The target, a STAS domain-containing protein from an unclassified Acidobacteriota, reads: MTNIGIKERRVEGVTILDADGQGRICLRFGASTVPLPKAVQSLLEEGQNHILLNLAGVTYIDADGLLELVSTWITLNENGGQIKVVHLTPKLRELMANTKVLTLFEVYENESQAVDSFGNCTFATAQ
The starting binder, an 89-residue minibinder, reads: NSREEEEEIMEIMQEIMEIMQEMRDFLAKNEDVLENFFRNDDDDDDDDDDVRRRFQAFVRTWRRLLPRLLRHHRRYMRRLRRLLRRLLQ

A model of the two together, with the target as the first chain:
């Protein structure tokens, strides 16, 4: 069984979703039964508005996964949240670039820079 | 009036759902294209030209669908924000 799901962690007010699937694993959140847009909706309901998606372990994404990335962006955009990406494998980067899905996401090569980027938006943190 | 605005918002949402269904149907018909794209390694098989060609055709269609979805999403958000501004003021 190679179903490696998403692990959630928190760093400095950012919710990091570590997606880890080798080979042929489809991108799924949680116990592989929760689509990413629904998982993100739940995080938003908990007040987690800054989502960092770590794709270092994703070597394959299928048709549902590609649309789920788009739907996840839409869900956060509708609710005033932000989603960013850290680490893309070469093949996944090529797919996302050719399909223009990459244009929806700020992509970082360093987790610390990605986390800091949420804090640099001073108008978003003004209360 | 707000009933007319709510009807417009629901109509746009229905259009978004239809576009997303079209995208799901397109992706389902082309599942093998993505599978072959990810499986395509650097061995020197001449069939790789067919994989690239089919991938580029897939990309051309997808790039028509994604902007349609995003345009309707922007319409939806503009109308929703306008309605919420009226209700909160």
């Amino acid at each position: 069984m190679t179903n490696i799901g998403i692990k959630e962690r928190r760093v400095e007010g950012v919710t990091i979703l570590d997606a880890d699937g080798q080979g042929r694993i489809c991108l799924r959140f949680g116990a592989s039964t929760v689509p990413l847009p629904k998982a993100v909706q739940s995080l938003l309901e908990e007040g987690q508005n800054h989502i960092l998606l770590n794709l270092a372990g994703v070597t394959y994404i299928d048709a549902d996964g590609l649309l789920e990335l788009v739907s996840t962006w839409i869900t956060l955009n509708e609710n005033g949240g932000q989603i960013k990406v850290v680490h893309l494998t070469p093949k996944l980067r090529e797919l996302m670039a050719n399909t223009k899905v990459l244009t929806l996401f700020e992509v970082y090569e360093n987790e610390s820079q990605a986390v800091d980027s949420f804090g640099n938006c001073t108008f978003a943190t003004a209360q | 009036n707000s009933r007319e605005e709510e009807e417009e918002i629901m109509e746009i949402m229905q259009e978004i759902m239809e576009i997303m269904q079209e995208m799901r149907d397109f992706l389902a018909k082309n599942e093998d294209v993505l599978e072959n794209f990810f499986r395509n390694d650097d061995d020197d098989d001449d069939d790789d030209d067919d994989v690239r060609r089919r991938f580029q055709a897939f990309v051309r269609t997808w790039r028509r669908l994604l902007p349609r979805l995003l345009r309707h999403h922007r319409r939806y958000m503009r109308r929703l924000r306008r309605l919420l501004r009226r209700l909160l003021q």

The binder meets the target with two helices. From helix 1, Phe37 and Phe38 pack around the target's Lys91 and Leu95, while Leu27 and Leu34 share its Ala63. From helix 2, Phe55 and Val59 reach the target's Asn98, Trp62 covers Leu66, Thr99 and Val101, and Leu66, Leu69 and Leu70 line up along Val70, Ile74 and Trp73. The site is thus largely greasy, with charge at its edges from the target's Lys91, Glu94 and Lys100. Every structure and every verdict on binding here is computed; none has been measured. Each step tries one substitution on the incumbent, the best design so far.

Leu70, on helix 2, packs on the target's Trp73. What happens with a much larger aromatic there, L70W? The substitution is predicted to be strongly harmful, and the incumbent stays. Trp70 still packs on the target's Trp73, and the binder's Trp62 even gains the target's Val70. The contacts don't explain the drop; the added bulk may simply fit poorly.

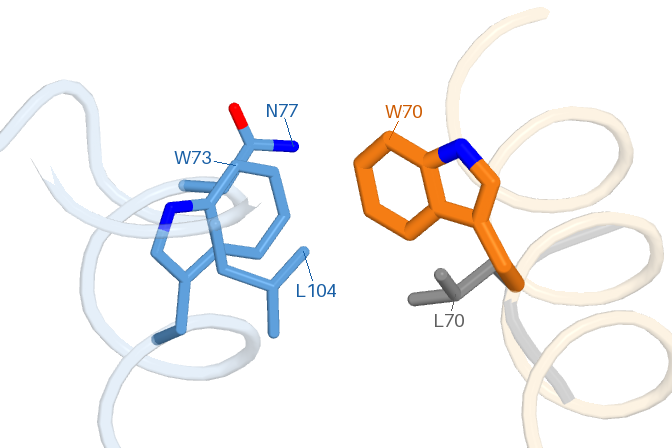
L70W, with the old side chain gray, the new one orange, and the target's Trp73, Asn77 and Leu104 blue. The close-ups each come from a single predicted structure, whose polar contacts are dashed; the description keeps to bonds found in a majority of the models.

Phe55 packs on the target's Leu95 and Asn98. Could a smaller, more polar ring do its work, as in F55H? Predicted affinity is lower, so Phe55 remains. His55 makes only slight contact with the same two residues, probably because it offers less greasy surface to Leu95.

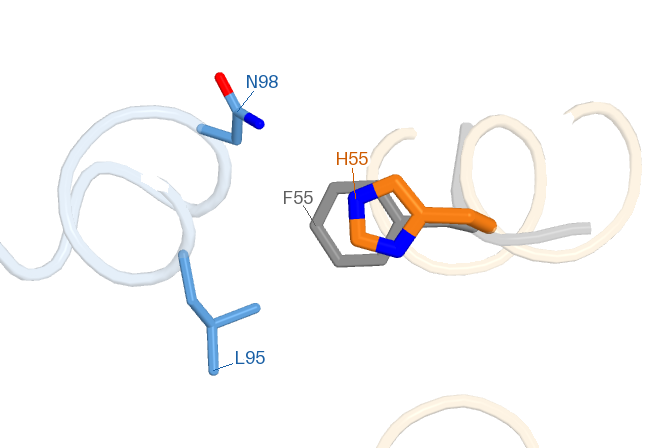
F55H beside the target's Leu95 and Asn98.

On helix 1, Phe37 packs on the target's Lys91, Glu94 and Leu95. What does one added hydroxyl do, in F37Y? It is predicted to be harmless, with no real change either way, and the incumbent is kept. Tyr37 gives up Leu95 but gains a hydrogen bond to Glu94, a trade that plausibly comes out even.

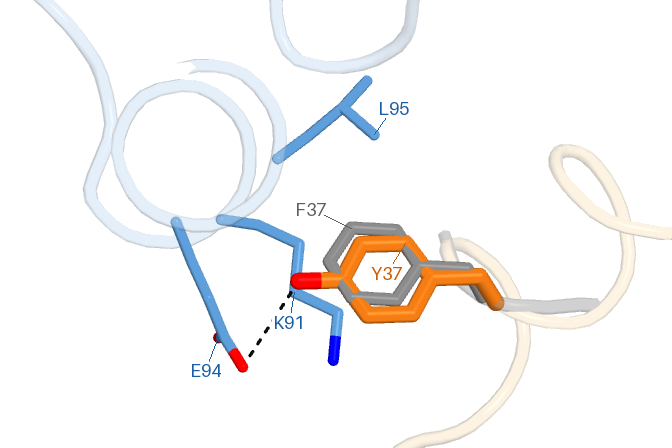
F37Y beside the target's Lys91, Glu94 and Leu95.

Leu69 packs on the target's Ile74. Would a larger greasy side chain, L69F, suit that spot? The substitution is expected to hurt, and it is not carried forward. Phe69 keeps Ile74, and the binder's His73 adds packing on the target's Asn77, so the contact list gives no reason for the loss. Excess size is one possibility.

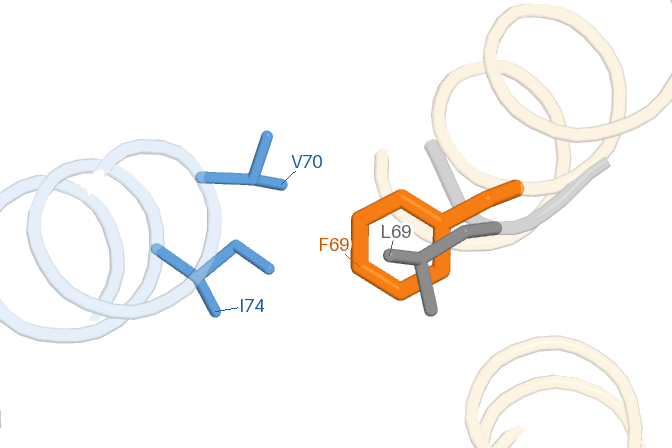
L69F beside the target's Val70 and Ile74.

Leu66 sits between the target's greasy Val70 and its positively charged Lys100. Which neighbor matters more if the side chain becomes negative, L66E? Predicted affinity is much lower, and Leu66 stays. Glu66 has no reliably placed position in the model, so no salt bridge to Lys100 can be claimed. A charged group is likely a poor replacement for leucine beside Val70.

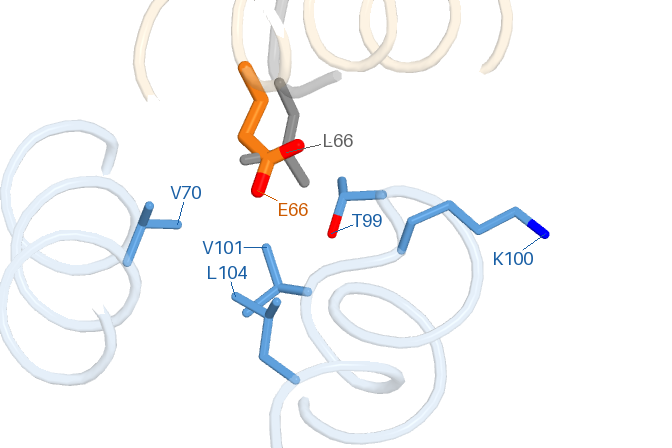
L66E with the target's Val70, Thr99, Lys100, Val101 and Leu104.

Back at Phe37, how much of the ring is needed? F37T replaces it with a small, partly polar side chain. This is predicted to be badly harmful, and the incumbent holds. Where Phe37 packed on the target's Lys91, Glu94 and Leu95, Thr37 is not confidently placed; it is probably too small to cover them.

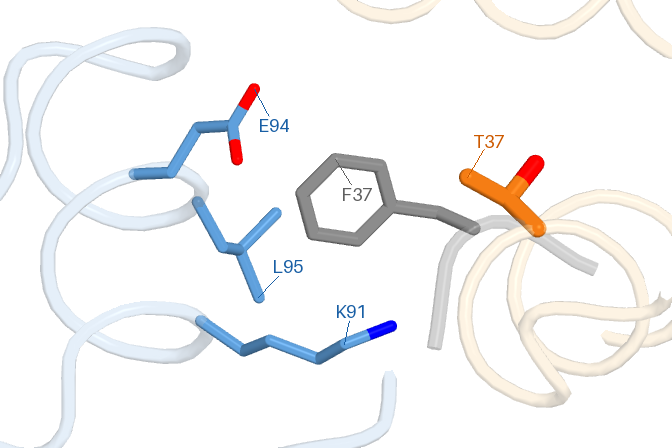
F37T beside the target's Lys91, Glu94 and Leu95.

Leu34 packs on the target's Ala63 and Leu95. What if it is trimmed slightly, to L34V? The substitution is predicted to be helpful, and it becomes part of the new incumbent. Val34 keeps Ala63, drops Leu95 and picks up the target's Asp62, while the binder's His73 gains packing on the target's Trp73. A smaller greasy side chain may fit better against Ala63.

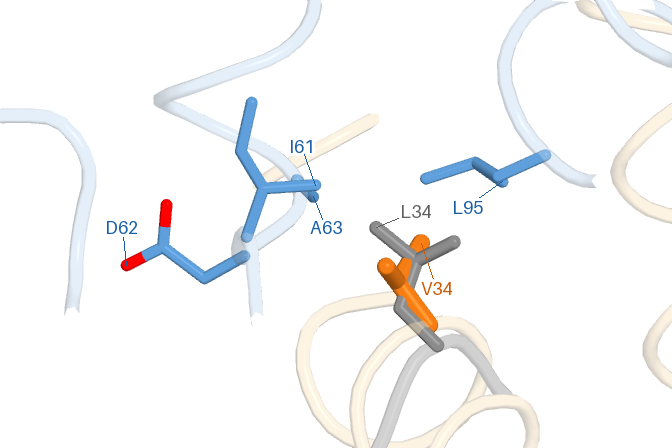
L34V with the target's Ile61, Asp62, Ala63 and Leu95.

Phe38 touches six target residues: Thr59, Tyr60, Ile61, Lys91, Leu92 and Leu95. Can a still larger aromatic, F38W, do more? It is expected to hurt badly, so Phe38 stays. Trp38 holds all six and adds a hydrogen bond to the backbone of Ile61, yet the binder's Leu70 loses the target's Trp73. Those changes don't account for so large a fall, though the extra bulk may be a strain.

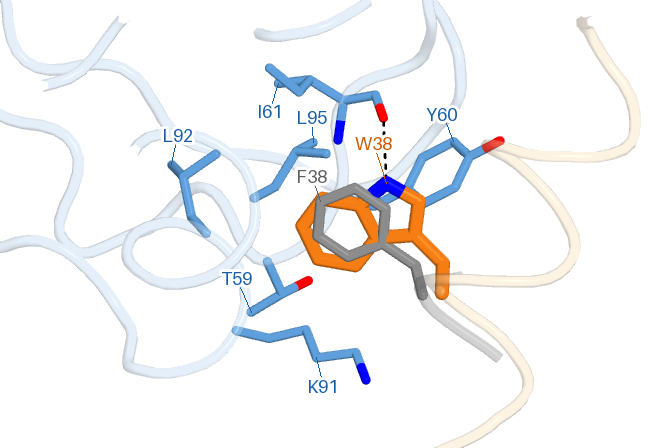
F38W with the target's Thr59, Tyr60, Ile61, Lys91, Leu92 and Leu95.

Val59 packs on the target's Asn98. Does a longer greasy side chain, V59L, change matters? Predicted affinity is about the same, and the incumbent is unchanged. Leu59 adds the target's Thr99, and the binder's Arg63 gains a hydrogen bond to the backbone of Asn98, but Trp62 loses the target's Leu67. Gains and losses seem to cancel.

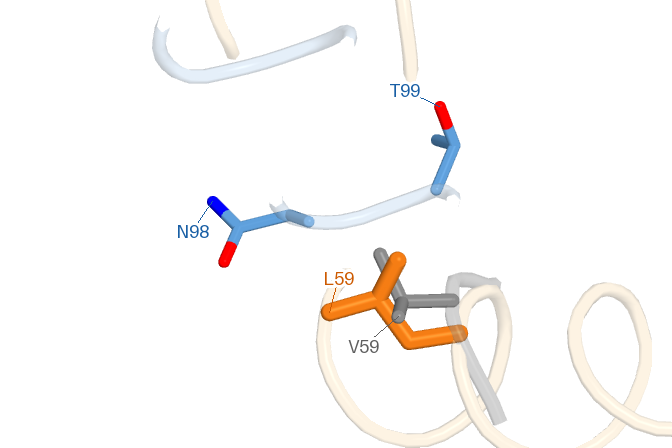
V59L beside the target's Asn98 and Thr99.

If valine at position 34 is smaller than the original leucine, what about going smaller again, with V34A? The substitution is predicted to be very harmful, and Val34 is retained. Its packing on the target's Asp62 and Ala63 gives way to an alanine with no dependable placement, probably because too little side chain is left to fill the space.

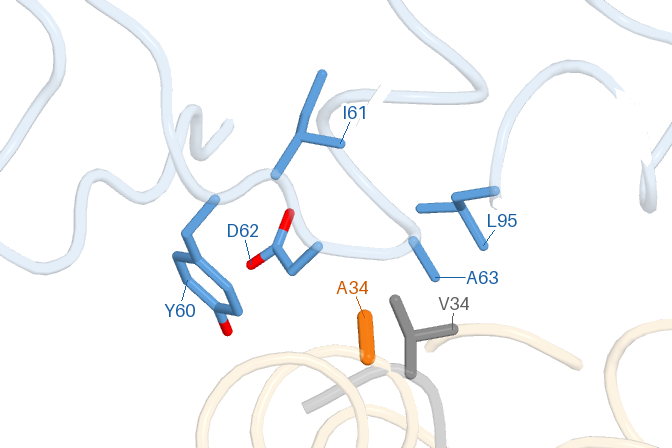
V34A with the target's Tyr60, Ile61, Asp62, Ala63 and Leu95.

At position 59, how does a flexible, unbranched side chain behave, in V59M? Predicted affinity is far lower, and Val59 stays. Met59 reaches the target's Asn98 and Thr99, just as Leu59 does, with the same gain at Arg63 and the same loss at Trp62. Phe55 also lets go of Asn98, but that alone hardly explains the gap, which remains unclear.

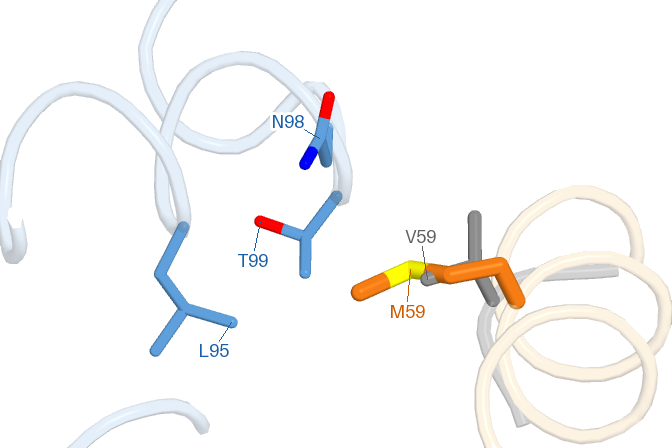
V59M with the target's Leu95, Asn98 and Thr99.

In the incumbent, Leu70 packs on the target's Trp73 and Leu104. Is a shorter side chain enough, as in L70V? This is expected to hurt, and it is set aside. Val70 keeps Trp73 but loses Leu104, likely for want of length. New hydrogen bonds from the binder's Arg63 and Arg81 to the backbones of the target's Asn98 and Asn77 do not make up for it, and Trp62 loses Leu67.

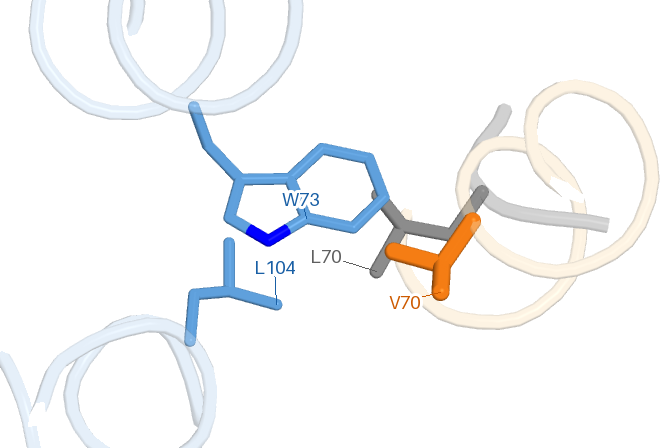
L70V beside the target's Trp73 and Leu104.

What if Phe55 becomes a long, positively charged side chain, F55K? The prediction is strongly harmful, and the incumbent stands. Lys55 keeps no stable contact with the target's Leu95 or Asn98, and the binder's Phe37 loses its packing on the target's Lys91 and Glu94, along with its backbone hydrogen bond to Lys91. A charge is likely a poor partner for Leu95.

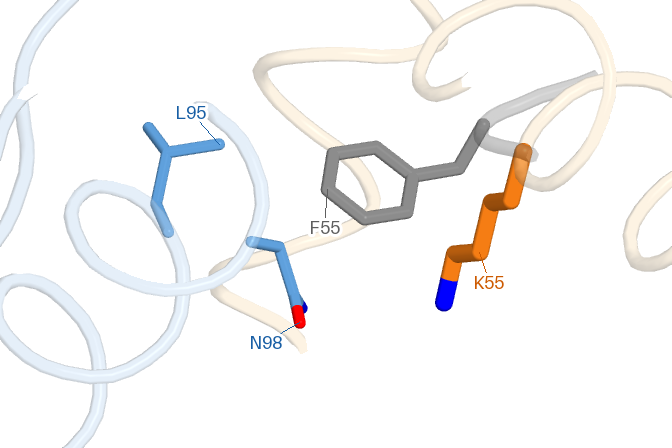
F55K beside the target's Leu95 and Asn98.

Leu27 packs on the target's Ala63 and Leu67. What follows from swapping grease for a polar amide, L27N? Predicted affinity is higher, and the substitution joins L34V in the new incumbent. Asn27 gives up Leu67 but still packs on Ala63 and hydrogen-bonds to its backbone, which may repay the loss. Elsewhere, Phe58 gains Ala63 and Arg63 gains the backbone of Asn98, while Phe55 loses Asn98 and Trp62 its hydrogen bond to the backbone of Thr99.

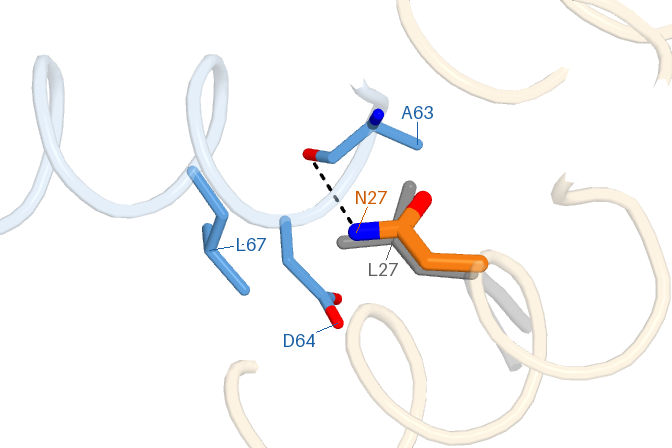
L27N with the target's Ala63, Asp64 and Leu67.

Does the busy position 38 need an aromatic ring at all? F38M tests a flexible greasy side chain. It is predicted to be harmless, neither better nor worse, so Phe38 is kept. Met38 loses only the target's Thr59 among the six contacts, and the binder's Arg24, Val34 and Phe55 gain Leu67, Leu95 and Asn98 respectively. Greasy contact seems to matter more here than aromaticity.

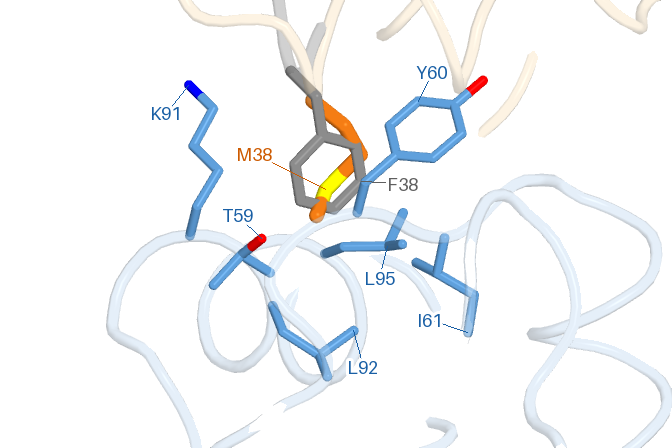
F38M with the target's Thr59, Tyr60, Ile61, Lys91, Leu92 and Leu95.

Arg63 lies near the target's Lys100, positive beside positive, yet it also hydrogen-bonds to the backbone of Asn98. What does reversing its charge do, in R63D? Predicted affinity barely moves, and the incumbent is kept. Asp63 forms a salt bridge with Lys100 but loses the bond to Asn98 and the packing on Lys100; the exchange appears balanced.

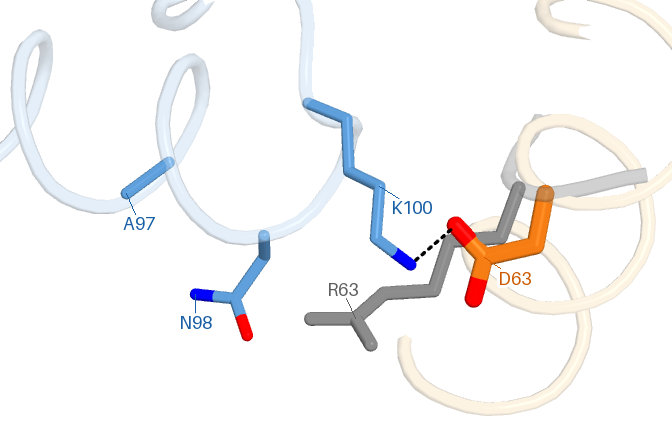
R63D with the target's Ala97, Asn98 and Lys100.

The best design overall is therefore the incumbent carrying L34V/L27N, predicted to be plainly better than the start: NSREEEEEIMEIMQEIMEIMQEMRDFNAKNEDVVENFFRNDDDDDDDDDDVRRRFQAFVRTWRRLLPRLLRHHRRYMRRLRRLLRRLLQ

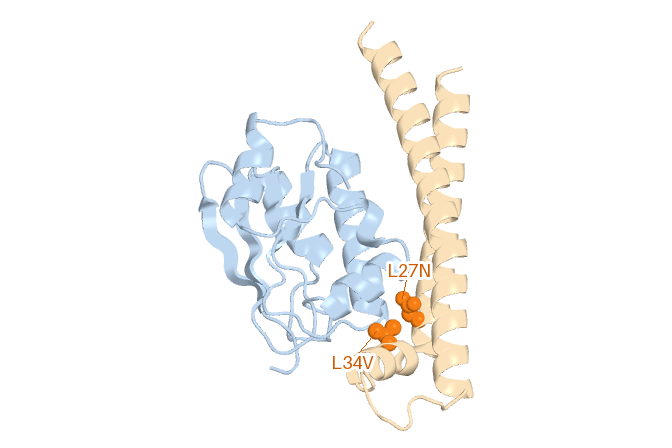
The whole final complex, target pale blue and binder pale orange, with the side chains that differ from the start, at positions 27 and 34, as orange spheres.

What does this target want from a binder? The predictions favor a greasy core with a few well-placed polar contacts. Near the target's Ala63, they favor asparagine at 27 and valine at 34, where leucine does less well and alanine much worse. Around Lys91 and Leu95, position 37 wants an aromatic, Phe or Tyr, not threonine; position 38 accepts Phe or Met but not Trp. Position 55 wants phenylalanine, not histidine and still less lysine.

Along helix 2, leucine is favored at 66, 69 and 70: avoid glutamate at the first, phenylalanine at the second, and either tryptophan or valine at the third. Position 59 takes Val or Leu but not Met, for reasons the contacts leave open. Position 63, beside Lys100, tolerates either Arg or Asp. Trp62 and His73 also make contacts, but no substitution tests them. The broader caution is that added bulk often scores poorly here even when contacts survive, so a longer contact list is no promise of stronger predicted binding.